Our target is a flavodoxin family protein from Desulfomicrobiaceae. The site we are looking at consists of an exposed strand, the helices beside it and some loops carrying charged residues.

Here is the target: MELVLSLSPHKGGTTETLAAAVAGMRQARCLFLRDFHITPCRGCGACRQGVCPLAAGDDAEALFARVAAASRLIMVAPVYFYHVPALAKAWIDRAQTRYWSGPPAVASKPAAALLVAGRPRGEELFSGIVRTLRFFLPYLGFALGPVVGLRGVEGPGDLDACVWEAVRGGLAAWPHPEGG

And here is our starting minibinder, 76 residues long: GYSPQHGYYVVIEPEDAYEVVEKIAALGLGTYVEKQGNKVVVYAPDATEENYKKIEKIAEEADRRRKARERRRRRQ

Computed backbone of the complex, before any changes:
Amino acid sequence: MELVLSLSPHKGGTTETLAAAVAGMRQARCLFLRDFHITPCRGCGACRQGVCPLAAGDDAEALFARVAAASRLIMVAPVYFYHVPALAKAWIDRAQTRYWSGPPAVASKPAAALLVAGRPRGEELFSGIVRTLRFFLPYLGFALGPVVGLRGVEGPGDLDACVWEAVRGGLAAWPHPEGG
Amino acid sequence: GYSPQHGYYVVIEPEDAYEVVEKIAALGLGTYVEKQGNKVVVYAPDATEENYKKIEKIAEEADRRRKARERRRRRQ
Repeated sequence: MELVLSLSPHKGGTTETLAAAVAGMRQARCLFLRDFHITPCRGCGACRQGVCPLAAGDDAEALFARVAAASRLIMVAPVYFYHVPALAKAWIDRAQTRYWSGPPAVASKPAAALLVAGRPRGEELFSGIVRTLRFFLPYLGFALGPVVGLRGVEGPGDLDACVWEAVRGGLAAWPHPEGG
Repeated sequence: GYSPQHGYYVVIEPEDAYEVVEKIAALGLGTYVEKQGNKVVVYAPDATEENYKKIEKIAEEADRRRKARERRRRRQ
């Protein structure tokens, strides 16, 4: 089953609109990170030889399990200060529990990223997110392929026909059956 | 084109966005897309000069294909 995951903390904004529409066009399930309770990793190290003490009280591990069960993943994220929003990074940091054993030997399931920024300019606007996702996604069994960044998109009304065509184009090439 | 701030890019007609982004993605490159006036700028910040030659060709072929479609439509 293909999964679209929105990393936005904001209900009803551009990122969620894009995620829902992409999921509809692809007949994928759509999940929204803001619907999950995520407590940030505290760096305690307990998960190296045991279980995370936060796991029983929140949704971080359950969401990892749901994402890791998907056959294909599209992550849709806004840019907050040249990176993912704090909530998304808090969830990513909880992958510390998986870090100690390394990624699965086969981490080749296809993933793509759709990144949305209101700013029309900015050097390296998306590169930090891409670097983070490229390192993170193998721990859930995925390899990051296509990345489409959308600049100058400040609200759902800026998702016009040419923006949708660019998104469709980036996702149509991905995954090529032989890409894995 | 080239920009020290953004890397290599092409400027295309909006109608070409699907084909151009699709073919750049098939090269394994990410794309940033921005509207500028009645055109679309497609940046490929990870592109090398060698990649850029391919990207330039992609944009040129898309332009040619669109113009060919317009010529066929006018004959009907």

At the outset, binder Thr31 and Val33 form backbone hydrogen bonds along the target strand, at Val147, Gly149 and Arg151. The binder's first helix lies against the target from Cys162 to Ala173. All structures and binding effects here are computed, not measured. We compare each variant with the baseline, the best design so far, and mutations are always in the binder.

## Variant 1: Position 22

Glu22 to Tyr has essentially no effect on predicted binding. From the first helix, glutamate touches target Gly169 and Ala173. The ring also reaches Ala172, to no evident benefit, so Glu22 stays.

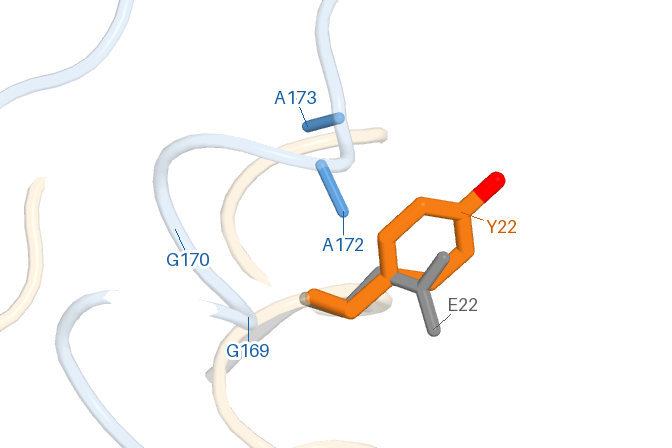
Glu22 to Tyr, with the old side chain gray, the new one orange, and target Gly169, Ala172 and Ala173 blue. Only one of the repeated predictions is pictured each time, with dashes for its possible hydrogen bonds; the text follows the consensus of the predictions, so the two can differ.

## Variant 2: Position 5

Now we change Gln5 to Met, and the modelled hold is neither tighter nor looser. This loop residue goes from grazing target Glu123 to resting against Gly122 and Glu123. A greasy side chain seems to offer little there, and we keep glutamine.

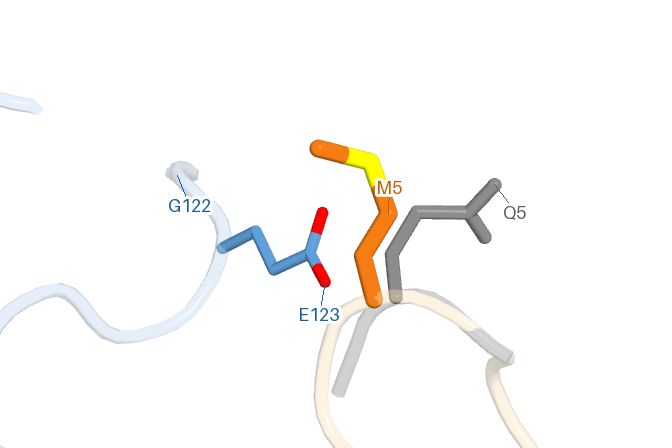
Gln5 to Met, beside target Gly122 and Glu123.

## Variant 3: Position 22

The binder bearing Glu22 to Ser is predicted to engage about as tightly as the baseline. Serine keeps target Gly169 and loses Ala173, while binder Val21 picks up Gly169. Large and small residues both appear tolerated, and Glu22 remains.

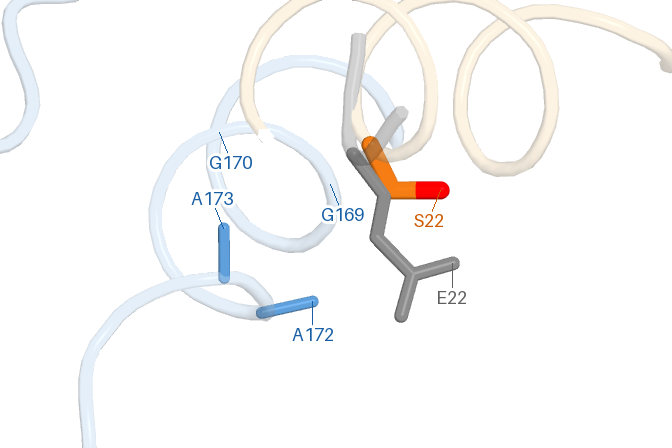
Glu22 to Ser, near target Gly169 and Ala173.

## Variant 4: Position 31

Thr31 to Val improves predicted binding, and we carry it forward. The strand's backbone bonds to target Val147 and Gly149 persist. Binder Tyr32 gains contact with target Val147, while binder Ala17 loses target Ala166. Valine swaps a hydroxyl for a methyl and keeps the branched shape that strands favor, which may suit these nonpolar surroundings.

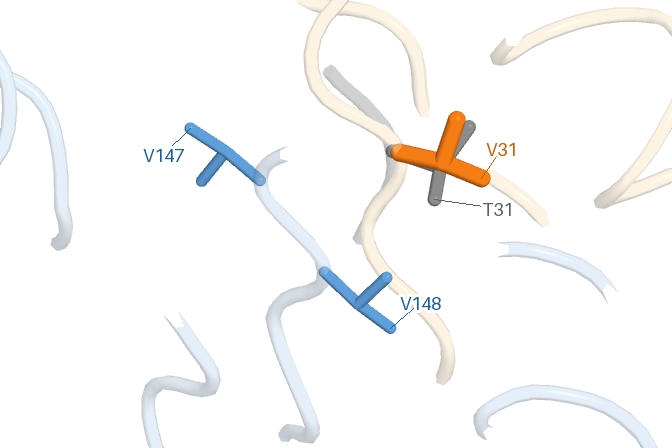
Thr31 to Val, alongside target Val147 and Val148.

## Variant 5: Position 25

Next comes Ala25 to Arg, and the predicted hold is far looser. Alanine, in the first helix, just brushes target Gly170. Arginine leaves us without a reliable model of the complex, so we can only infer that a long, charged side chain does not fit. Alanine stays.

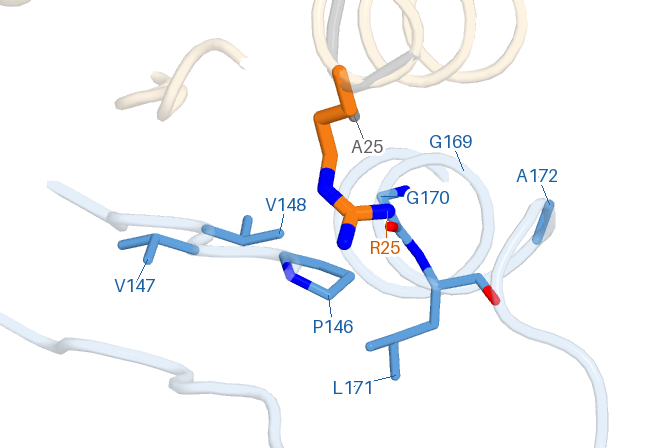
Ala25 to Arg, overlaid on the earlier design's pose, near target Val148, Gly169 and Gly170.

## Variant 6: Position 32

With Tyr32 to Phe, the binder is expected to engage less tightly than the baseline. This strand residue still meets target Phe126 and Gly149 but loses Val147, and binder Val33 loses target Ala166. The hydroxyl may help seat the strand, though no hydrogen bond from it is evident. We keep tyrosine.

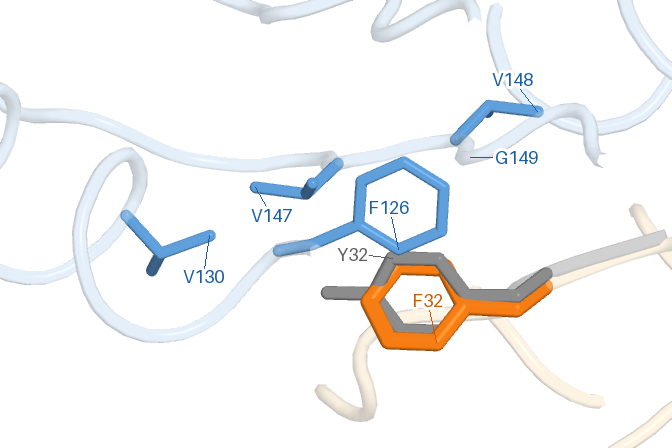
Tyr32 to Phe, with target Phe126, Val147 and Gly149.

## Variant 7: Position 30

Gly30 to Val leaves predicted binding about the same. This loop position now rests on target Val147, which glycine only skims, and binder Ala17 regains target Ala166. But binder Tyr32 stops packing against target Val147 and Gly149, as does binder Lys35 against target Asp160. Gains and losses may cancel, and the baseline stands.

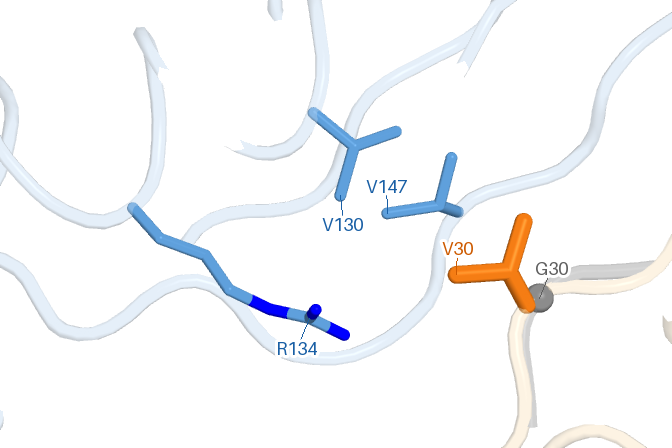
Gly30 to Val, near target Val130, Arg134 and Val147.

## Variant 8: Position 30

Change Gly30 to Ala, and the computed hold is tighter. Alanine also reaches target Val147 and restores binder Ala17's contact with target Ala166. Binder Tyr32 again loses target Val147, but the other two contacts lost with valine survive. A single methyl may fill the space with less disturbance. Ala30 joins the baseline.

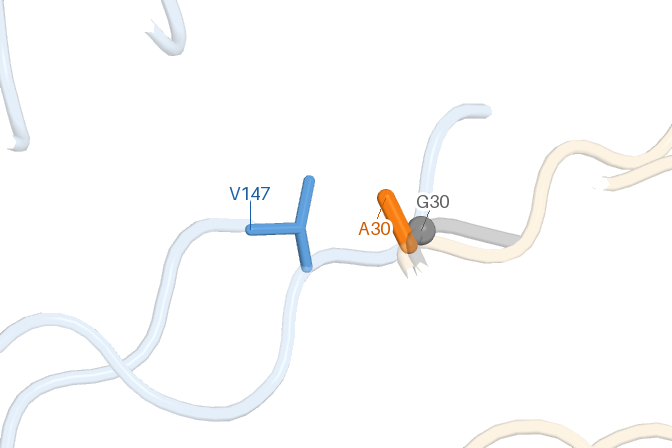
Gly30 to Ala, beside target Val147.

## Variant 9: Position 33

The binder carrying Val33 to Ala is predicted to engage less tightly than the baseline. The strand's backbone bonds to target Gly149 and Arg151 remain, so the contacts don't explain the loss. Valine's greater bulk or preference for strands may matter, and we retain it.

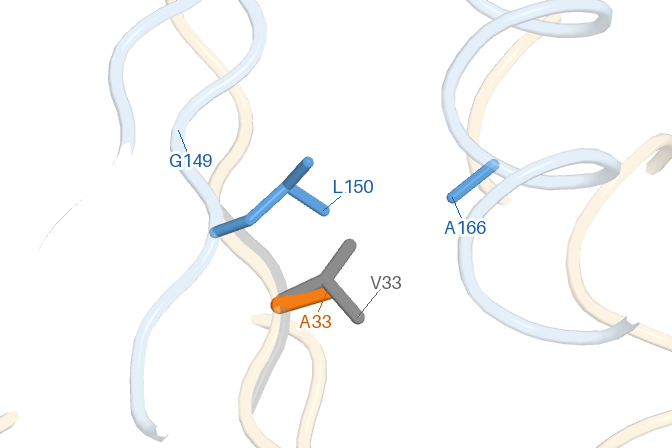
Val33 to Ala, with target Gly149, Leu150 and Ala166.

## Variant 10: Positions 3, 5, 6 and 30

Together, Ser3 to Asn, Gln5 to Asp, His6 to Asp and Ala30 to Asp make no real difference to predicted binding. Position 3, in the first strand, has no lasting target contact either way. Asp6, in the second, forms a salt bridge to target Arg151 where histidine has no stable partner. Asp30 keeps target Val147 and bridges to Arg134. Binder Glu34 also bridges to target Arg151, and binder Glu22 and Lys35 gain packing.

However, Asp5 puts negative charge against target Glu123, which glutamine only grazes. That repulsion may offset the gains, though we cannot separate the effects. None of these mutations is kept.

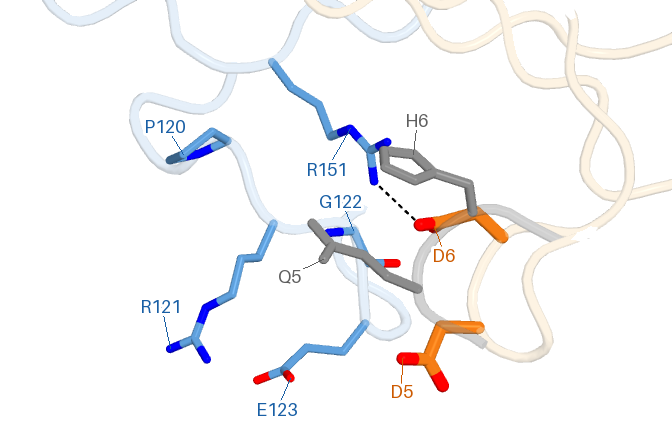
Gln5 to Asp and His6 to Asp, near target Glu123 and Arg151.

## Variant 11: Position 6

Here the change is His6 to Tyr, and the modelled grip is about the same. Neither ring makes persistent contact with the target, although binder Glu34 gains a salt bridge to target Arg151. The baseline is unchanged.

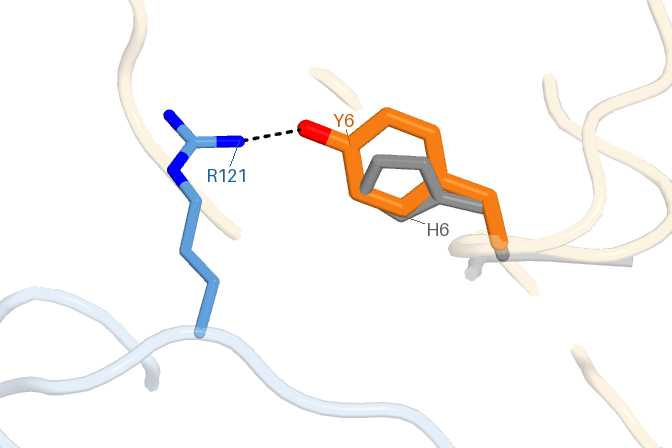
His6 to Tyr, with target Arg121.

## Variant 12: Positions 5, 6, 17 and 18

The binder bearing Gln5 to Glu, His6 to Tyr, Ala17 to Ile and Tyr18 to Phe is predicted to engage more tightly than the baseline. Where glutamine skims the surface, Glu5 lies against target Arg121 and Arg151 and forms a salt bridge with the latter. It also hydrogen bonds to the backbone of target Gly122 and, through its own backbone, to that of Glu123. Being longer than aspartate may help it place its charge. Tyr6 now leans on target Arg151.

In the helix, Ile17 extends alanine's contact with target Ala166 to Cys162 and Glu165. Phe18 gives up target Glu165 but keeps Arg168, Gly169 and Ala172. All four go forward, and share the credit: only Tyr6 has been tried alone, without benefit.

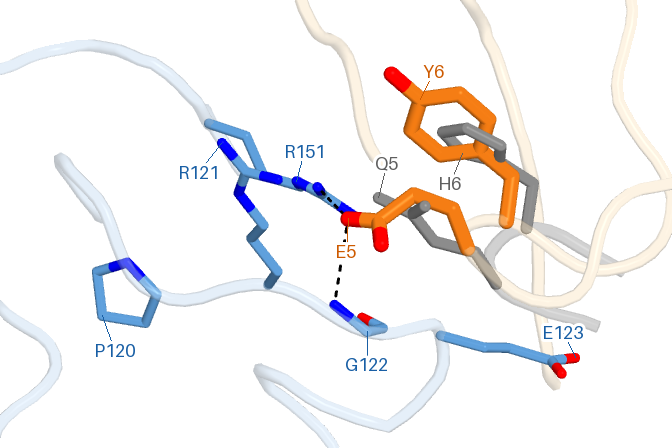
Gln5 to Glu and His6 to Tyr, with target Arg121, Gly122, Glu123 and Arg151.

## Variant 13: Position 12

Ile12 to Val has no appreciable effect on computed binding. Neither residue, in the second strand, holds a contact with the target. Binder Val33 gains one with target Leu150, but we stay with isoleucine.

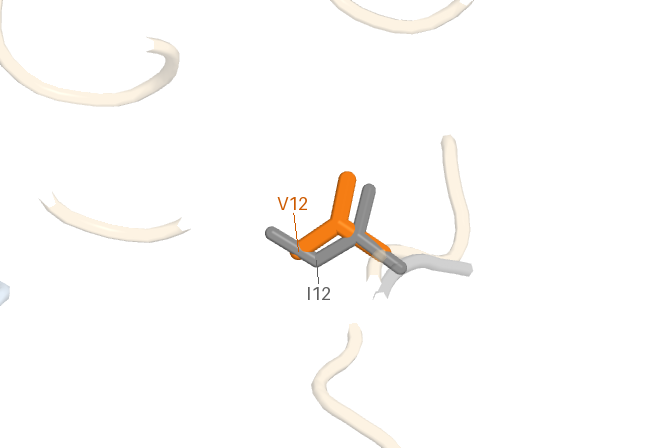
Ile12 to Val, with no target residue close enough to draw.

## Variant 14: Position 51

We change Asn51 to Asp, and the expected hold is neither tighter nor looser. This second-helix position has no regular target partner before or after, which probably explains it. Asn51 stays.

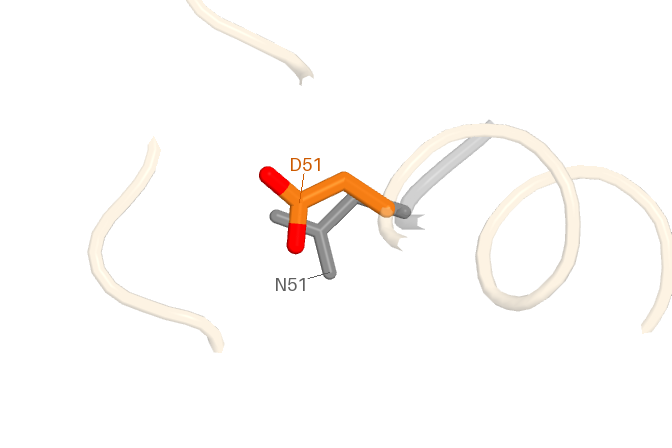
Asn51 to Asp, with no target residue near enough to show.

## Variant 15: Position 43

With Tyr43 to His, the modelled binder engages more tightly than the baseline. From the fourth strand, both rings touch and hydrogen bond to target Arg151, and histidine also contacts Glu123. Binder Glu34 gains a salt bridge to target Arg121, while binder Glu5 loses its packing against target Arg151. A smaller polar ring may fit this charged cluster better. We adopt His43.

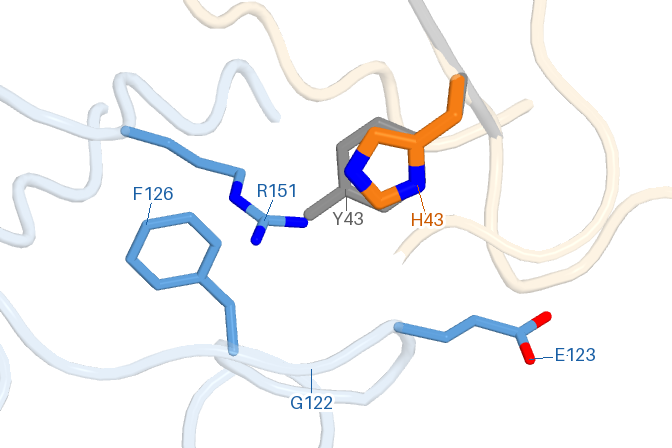
Tyr43 to His, among target Glu123, Phe126 and Arg151.

## Variant 16: Positions 7, 17, 31 and 32

Gly7 to Asn, Ile17 to Leu, Val31 to Tyr and Tyr32 to Ile together greatly weaken predicted binding. In the baseline, binder Gly7, in the second strand, brushes target Glu123; binder Ile17 meets the target helix, and binder Val31 and Tyr32 line the target strand. The variant cannot be placed with confidence. Disrupted strand pairing is plausible, but we cannot blame any single mutation, and we keep none.

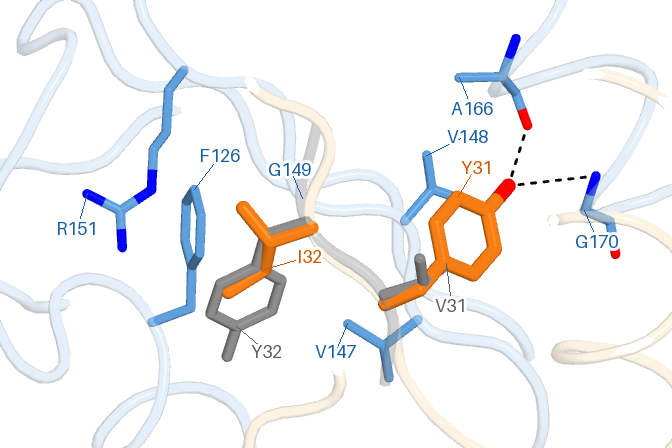
Val31 to Tyr and Tyr32 to Ile, near target Phe126, Val147 and Gly149.

## Variant 17: Position 6

Change Tyr6 to Glu, and the predicted hold is looser. Ring packing against target Arg151 gives way to a salt bridge. Meanwhile, binder Glu5 loses its packing and salt bridge with target Arg121, and its hydrogen bond to Gly122. The neighboring acids may repel each other, costing more than the new bridge provides. Tyr6 stays.

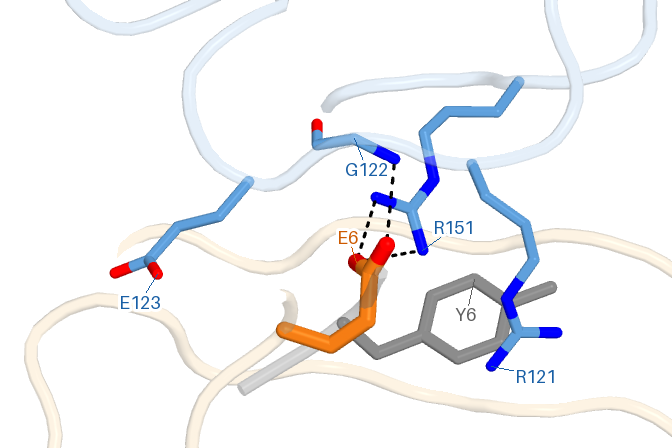
Tyr6 to Glu, with target Arg121, Gly122, Glu123 and Arg151.

## The resulting design

The best design is variant 15, predicted to bind far better than the start. It carries Gln5 to Glu, His6 to Tyr, Ala17 to Ile, Tyr18 to Phe, Gly30 to Ala, Thr31 to Val and Tyr43 to His.

Here is its sequence: GYSPEYGYYVVIEPEDIFEVVEKIAALGLAVYVEKQGNKVVVHAPDATEENYKKIEKIAEEADRRRKARERRRRRQ

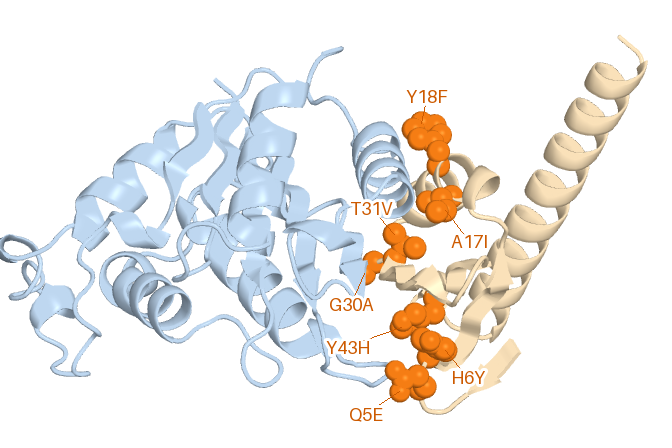
The final complex, with the target pale blue, the binder pale orange and side chains that differ from the start as orange spheres.

So what does this target want? The predictions favor a binder strand paired with target Val147 to Arg151, with valines at binder positions 31 and 33, tyrosine at 32 and a small alanine at 30. Against the target helix, the favored design presents a nonpolar face of Pro14, Ile17, Phe18 and Val21, with binder Lys35 bridging to target Asp160 nearby. Around target Arg121, Glu123 and Arg151, it offers glutamates at 5 and 34, tyrosine at 6 and histidine at 43. Remember that the gain from positions 5, 6, 17 and 18 belongs to the group.

The predictions argue against arginine at binder position 25, trimming Val33, removing Tyr32's hydroxyl or placing a second glutamate at 6. And they repeatedly show that a new contact is not enough by itself: we also have to ask what happens to the contacts around it.